# Mutating an antibody Fv against a DUF2442 domain-containing protein

The target is a DUF2442 domain-containing protein from Bacteroidota: MNTLKNKKTDIRAKDPIDILVFEKGLRIKKVIIDKELDLIGVILNNGKILESKISHYPKLKNAPEQELEKWQLISKGIGITWENLDEDLSVKGFIHTVAINEMLEHLQSSTNLGRATV

The starting Fv, numbered sequentially along each chain: VH: QVQLQQSGPRLVRPSQTLSLTCAISGDSISNDSVQWSWIRQSPSRGLEWLGRTSYASEWINDYAVSVKSRITVNPDTSRNQFTLQLNSVTPEDTALYYCARFEGGSSPGEEDIVYWGQGTLVTVSS VL: QSALTQPASVSGSPGQSITISCTGTSSDKVEIILVSWYQQHPDKAPKVLLYEVSKRPSGVSSRFSGSKSGNTASLTISGLQAEDQADYHCSSGSFDKGTVFGGGTKLTVL

The predicted pose of the binder on its target:
């Protein structure tokens, strides 16, 4: 199996999102849309769910819900496409955006709270 | 047609390992579109998800926090089955145990499908 | 770990409508959107009634409907029938956010 050489060592030393996607086969199975809640969620093939805000995606934020529900999976869940909105999201890009926005929200909340109260 | 057939002992002594098997017919355990889970039910705790195994290029397991230190779910591709092992059982582990196959829809409008095993009532008693 | 709260029991007479609530404690919006409902008769495995709050699988009667408001999902059974007497469970399908079940609701048809 030519794809397994040195991957164990690289996995431990490299980007953990790449390990999940390219070594462990993490894929999107399903997309959940709720425009009223500003919610885009993805269900992964391991059963875990990630959520983000529709408003974080410029081409999605102003689309009506019935257009947002026209998502299709690319390459068995490597990504999502909305042909009607000319928007594509990769599983890696989605994970990265969710992680960064959660970290920024945590840091801004802690910073604002500390400065505002004292 | 997918069917899940459970087997295993119905009486286990405290401190021992509870071990149950779920045999699959009508599907492959290596189906990468489904989750293979164990769920239990008791009068005091209701339904409780214990854990799952799923295949995505390799086997991925996830376990409920409440049992994570004691549980193992193992796939067996040669026998097309998966097992539950719960170590160090106490009478609080007495329950009706189910295996389940969860398949979520992969396109807009596709329904979620869940197949359940027949259930195995396990009593933990001295 | 998220908890889903259901009433322990509800009752109704044949022909009436009843509603069973399922309330989450999480700020996680996906938890409420992914609520499923299961019907369980004695000595049988649970059967899916609804998924994603309000979606009904093939073969499930239109007397079963679902809705959400805030952090609460609701199962409504209209035209109550004797065979509706069963236990009803809600769940969130999220494994990352903790797959949880409500405590269950015993429906008695009077």
């Amino acid at each position: 199996m030519n794809t397994l050489k040195n991957k164990k060592t690289d996995i431990r030393a490299k980007d953990p999102i790449d390990i999940l996607v390219f070594e462990k086969g993490l894929r999107i199975k399903k997309v959940i849309i709720d425009k009223e809640l500003d919610l885009i969620g993805v269900i992964l093939n391991n059963g875990k769910i990630l959520e983000s805000k529709i408003s974080h995606y410029p081409k999605l934020k102003n689309a009506p819900e019935q257009e947002l529900e026209k998502w299709q999976l690319i390459s068995k869940g490597i990504g999502i496409t909305w042909e009607n909105l000319d928007e594509d999201l990769s599983v890696k890009g989605f994970i990265h955006t969710v992680a960064i926005n959660e970290m920024l929200e945590h840091l801004q909340s802690s910073t604002n709270l500390g400065r505002a109260t004292v | 047609q997918v069917q899940l057939q459970q087997s295993g002992p119905r009486l286990v002594r405290p401190s021992q390992t509870l071990s149950l098997t779920c045999a699959i017919s009508g599907d492959s355990i290596s189906n990468d579109s489904v989750q293979w889970s164990w769920i239990r039910q008791s009068p005091s705790r209701g339904l409780e998800w214990l854990g799952r195994t799923s295949y995505a290029s390799e086997w991925i397991n996830d376990y409920a926090v409440s049992v994570k230190s004691r549980i193992t779910v193992n796939p067996d591709t040669s026998r097309n089955q998966f097992t539950l092992q719960l170590n160090s059982v106490t009478p609080e582990d007495t329950a009706l145990y189910y295996c389940a196959r969860f398949e979520g829809g992969s396109s807009p409008g596709e329904e979620d499908i869940v197949y359940w095993g027949q259930g195995t009532l396990v009593t933990v008693s001295s | 770990q998220s908890a889903l709260t259901q009433p322990a029991s509800v009752s109704g007479s044949p022909g009436q409508s009843i509603t069973i609530s399922c309330t989450g404690t999480s700020s996680d919006k996906v938890e409420i959107i992914l609520v499923s409902w299961y019907q369980q008769h004695p000595d049988k495995a649970p059967k899916v009634l609804l998924y994603e709050v309000s979606k009904r699988p093939s073969g499930v009667s239109s007397r079963f409907s679902g809705s959400k408001s805030g952090n609460t999902a609701s199962l409504t059974i209209s035209g109550l029938q004797a065979e509706d007497q069963a236990d009803y469970h809600c769940s969130s399908g999220s494994f990352d956010k903790g797959t949880v079940f409500g405590g269950g609701t015993k429906l008695t048809v009077l």

All structures here are computed, and the effect of each mutation is inferred from the predicted interface rather than measured.

Design 1. Heavy S33G, light K29V and light G93F are made together. Heavy Ser33 hydrogen-bonds through its backbone to target Lys29, and light Gly93 grazes target Ile49. Light Lys29 lies against target Leu37 and Leu39, hydrogen-bonding to the former's backbone. The combination is predicted to be harmful, so the starting Fv remains the incumbent. No reliable pose emerges, and the blame cannot be assigned to any one mutation.

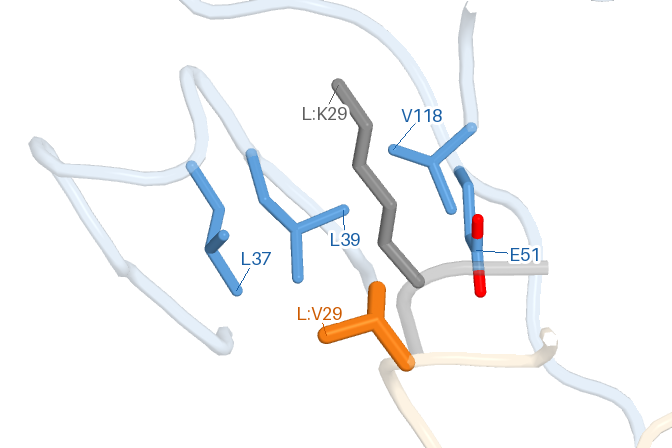
Light K29V, with the old side chain gray, the new one orange, and target Leu37, Leu39, Glu51 and Val118 blue. The close-ups each come from a single predicted structure, whose polar contacts are dashed; the text goes by what most predictions agree on, which may be fewer bonds.

Design 2. Heavy G104Y replaces a CDR-H3 glycine that only brushes target Lys29. The mutation is predicted to be helpful and is carried forward. The tyrosine rests against target Lys30 and Ile43. Its ring probably covers nonpolar surface, including the lysine's hydrocarbon stem, that glycine cannot reach.

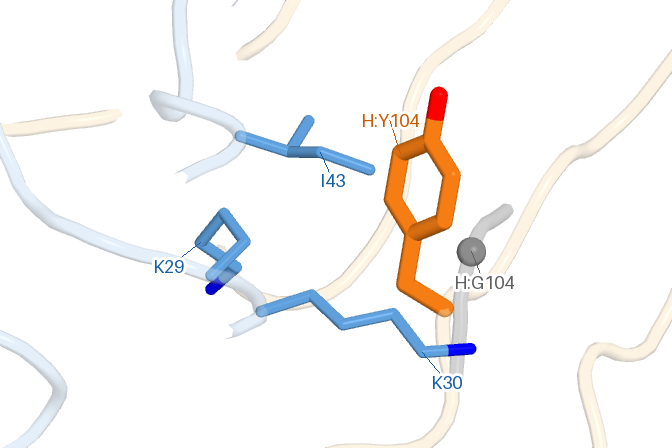
Heavy G104Y with target Lys29, Lys30 and Ile43.

Design 3. Heavy S33G is now made alone, at a CDR-H1 serine that in the incumbent has only marginal contact with target Lys29. The prediction is that it helps, and this design becomes the incumbent. Gly33 just reaches target Asn45, while heavy Ser106 settles against target Lys29 and heavy Ala56 leaves target Gly25. The benefit may be indirect, with a small, flexible residue letting the loops resettle. A mutation from an unfavorable combination can thus deserve its own test.

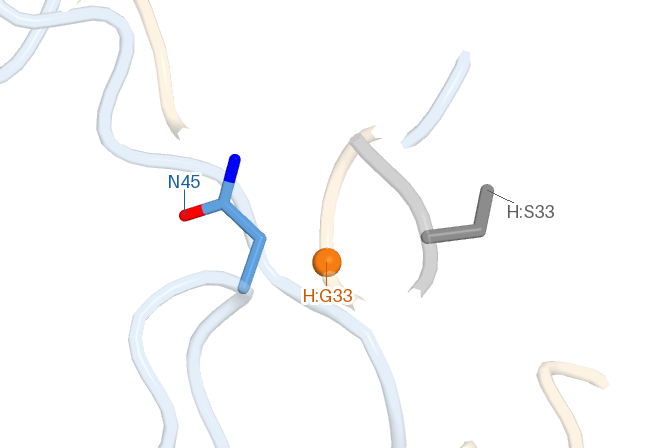
Heavy S33G with target Asn45, the old binder laid onto the new pose.

Design 4. Heavy Q35S shortens a CDR-H1 glutamine that hydrogen-bonds to the backbone of target Asn45 and touches target Gly47. It is predicted to be harmful and is dropped. Serine seems too short to reach, as it keeps no steady target contact. Heavy Arg52 also loses its hold on target Gly47, and heavy Glu58 its packing against target Lys24. New contacts from heavy Asp32 and Pro108 apparently do not compensate.

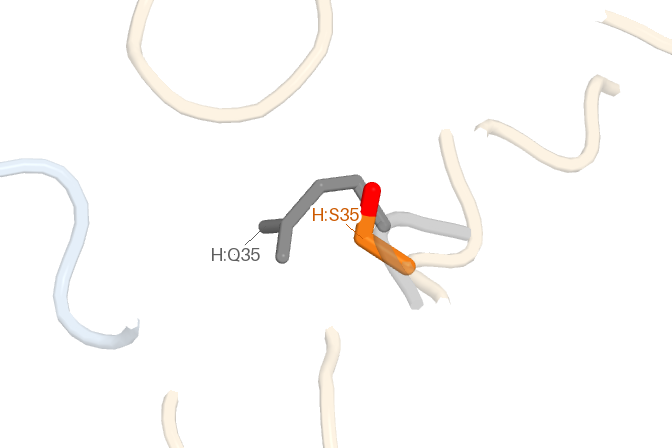
Heavy Q35S, the old binder laid onto the new pose, with no target residue near enough to draw.

Design 5. Heavy S107D puts a negative charge in CDR-H3, where serine skims target Trp71. Harm is predicted, and the incumbent stands. Aspartate makes the same faint contact, while heavy Tyr104 comes away from target Lys30. The cost may lie in disturbing that nearby ring without gaining a partner for the charge.

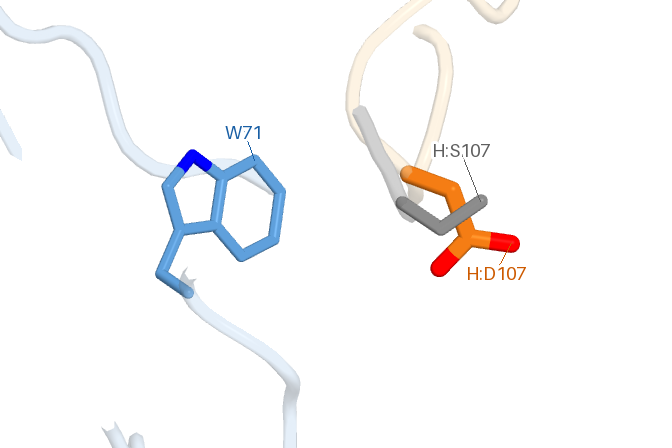
Heavy S107D with target Trp71.

Design 6. Heavy S106E changes the CDR-H3 serine that lies against target Lys29. This mutation is predicted to be harmful, so serine stays. Yet the glutamate forms a salt bridge with target Lys29 and packs against both it and target Leu73. These contacts do not explain the result, though an exposed salt bridge may not repay the cost of desolvating and ordering a long side chain.

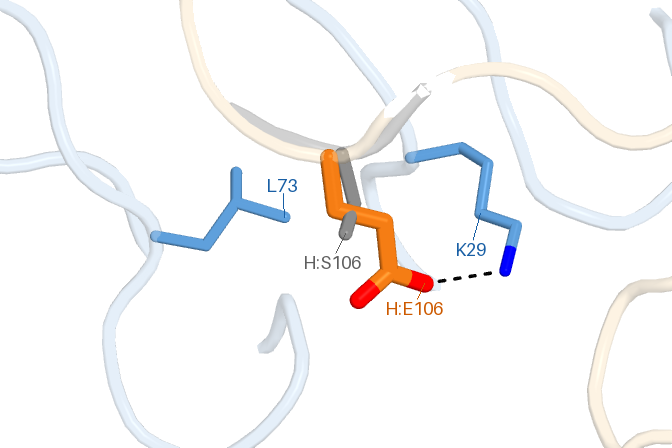
Heavy S106E with target Lys29 and Leu73.

Design 7. Heavy G105K, heavy P108W and light V30N come together. In CDR-H3, Gly105 grazes target Lys29 and Lys30, and Pro108 rests on target Trp71. In CDR-L1, Val30 sits against target Leu39, Ile49 and Glu51. The set is predicted to be very harmful and is discarded. The variant cannot be placed with confidence. Crowding in CDR-H3 and a polar amide on a nonpolar patch are plausible causes, but neither is isolated.

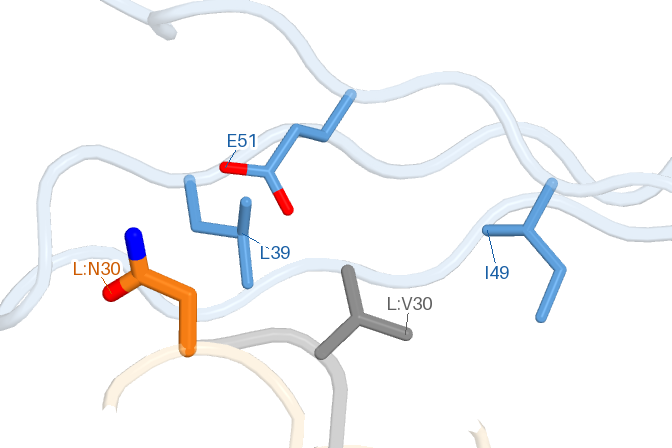
Light V30N with target Leu39, Ile49 and Glu51, the variant laid onto the earlier design's pose.

Design 8. Heavy S106R returns to the serine beside target Lys29. The predicted harm is large, and the incumbent is unchanged. Arginine brings its positive charge close to that lysine, and heavy Gln35 loses its hydrogen bond to target Asn45. Since glutamate also fares poorly, this position probably prefers a small residue, with repulsion adding to the penalty for arginine.

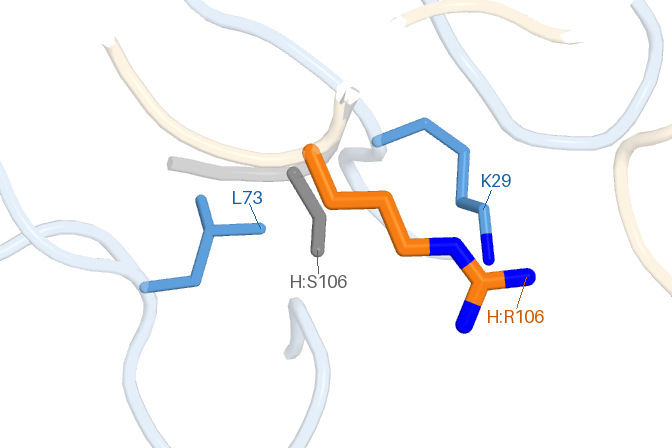
Heavy S106R with target Lys29 and Leu73.

Design 9. Heavy S54L replaces a CDR-H2 serine that hydrogen-bonds to the backbone of target Asn46. Predicted to be helpful, it joins the incumbent. Leucine packs against target Asn46, as heavy Ala56 now does, and heavy Asp32 gains contacts with target Lys29 and Asn45. Heavy Gln35 and Arg52 give up hydrogen bonds to the target backbone. Broader packing around this target loop seems to outweigh the lost polar contacts.

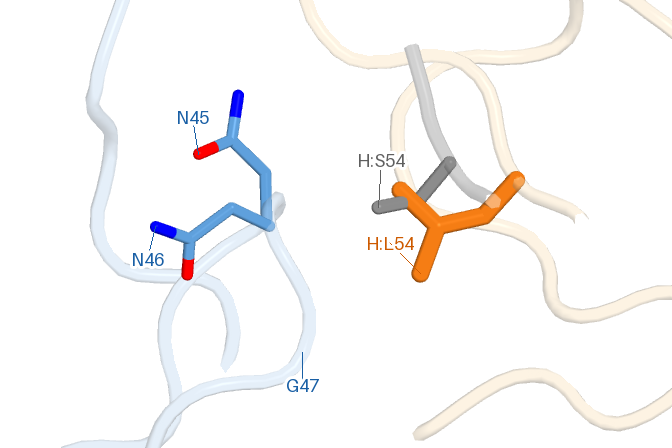
Heavy S54L with target Asn45, Asn46 and Gly47.

Design 10. Heavy Y104F removes the hydroxyl from the ring lying on target Lys30 and Ile43. The change is predicted to be harmless but brings no gain, so tyrosine is retained. Phenylalanine keeps both contacts, although heavy Asp32 no longer packs against target Asn45. This suggests that the ring matters more than its hydroxyl.

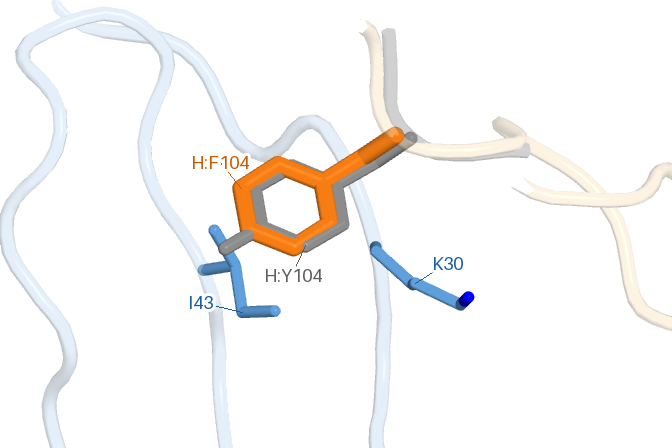
Heavy Y104F with target Lys30 and Ile43.

Design 11. Heavy L54I, heavy G109Q and light F95K are combined. Heavy Leu54 rests on target Asn46, heavy Gly109 has no steady target contact, and light Phe95 in CDR-L3 brushes target Ile49. Together they are predicted to be helpful, and all three are carried forward. Heavy Ile54 stays on target Asn46, heavy Gln109 finds no steady partner, and light Lys95 lies against target Glu51. Heavy Arg52 and Ser106 gain hydrogen bonds to the backbones of target Gly47 and Lys29, respectively, and heavy Asp62 forms a salt bridge with target Lys48. Lysine may suit its acidic neighbor, but no single mutation can be credited.

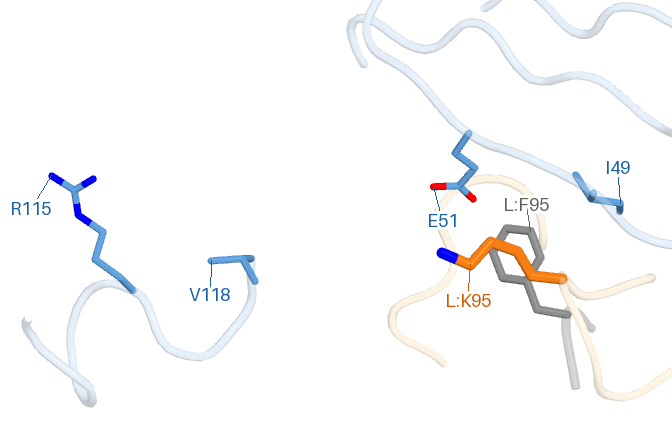
Light F95K with target Ile49, Glu51, Arg115 and Val118.

Design 12. Heavy G33Y puts a ring where glycine just reaches target Asn45. It is predicted to do harm, and glycine stays. Tyrosine only grazes target Lys29 and Lys76. Light Lys95 gains contact with target Ile49, but heavy Asp32 and Ser57 lose hydrogen bonds to target Asn45 and Lys24, and heavy Ala56 leaves target Asn46. Bulk here probably displaces the neighboring loops, consistent with glycine's advantage over serine.

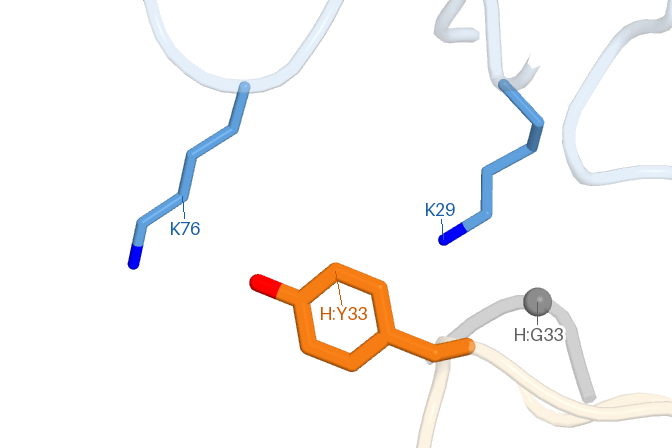
Heavy G33Y with target Lys29 and Lys76, the old binder laid onto the new pose.

Design 13. Light K95H exchanges the lysine lying against target Glu51. The predicted effect is neutral, and the incumbent keeps lysine. Histidine hydrogen-bonds to the same glutamate, so either polar side chain appears to serve.

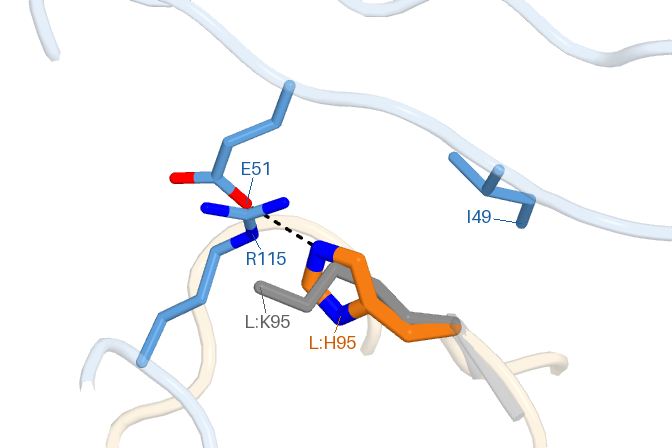
Light K95H with target Ile49, Glu51 and Arg115.

Design 14. Light L34I moves the branch point of a CDR-L1 side chain that touches target Ile32 and Ile43. It is predicted to be harmless, with no advantage, and is not adopted. Isoleucine keeps only the contact with target Ile32, while light Glu52 gains packing against target Lys30. The loss and gain may roughly cancel.

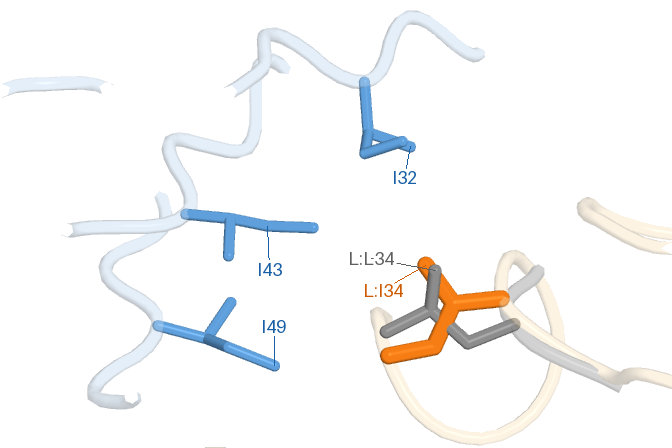
Light L34I with target Ile32, Ile43 and Ile49.

The best overall is design 11, whose interface is confidently modelled and predicted to be far better than the starting one. Relative to the start, it carries heavy S33G, S54I, G104Y and G109Q, plus light F95K.

Its sequence: VH: QVQLQQSGPRLVRPSQTLSLTCAISGDSISNDGVQWSWIRQSPSRGLEWLGRTIYASEWINDYAVSVKSRITVNPDTSRNQFTLQLNSVTPEDTALYYCARFEYGSSPQEEDIVYWGQGTLVTVSS VL: QSALTQPASVSGSPGQSITISCTGTSSDKVEIILVSWYQQHPDKAPKVLLYEVSKRPSGVSSRFSGSKSGNTASLTISGLQAEDQADYHCSSGSKDKGTVFGGGTKLTVL

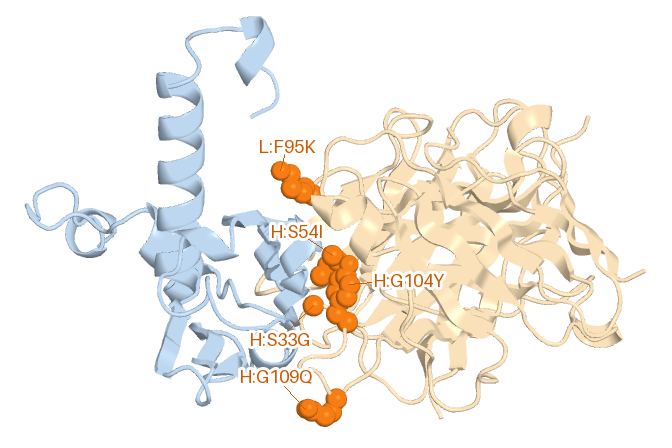
The final complex, with the target pale blue, the binder pale orange, and side chains that differ from the start as orange spheres.

For this target, the predictions favor an aromatic ring at heavy 104 over target Lys30 and Ile43, a branched nonpolar residue at heavy 54 against target Asn46, and glycine at heavy 33. Lysine and histidine serve about equally at light 95, beside target Glu51.

The favored model also covers target Ile32, Leu37, Ile43 and Ile49 with light Val30, Ile33 and Leu34, the last of which tolerates isoleucine. Heavy Pro108 rests on target Trp71. Salt bridges join heavy Asp112 and light Glu52 to target Lys30, heavy Glu58 to target Lys24, heavy Asp62 to target Lys48, and light Lys68 to target Asp34, though these binder residues are never varied.

The predictions disfavor bulk at heavy 33, shortening heavy Gln35 to serine, and aspartate at heavy 107. At heavy 106 they prefer serine to a long side chain of either charge, even one that forms a salt bridge.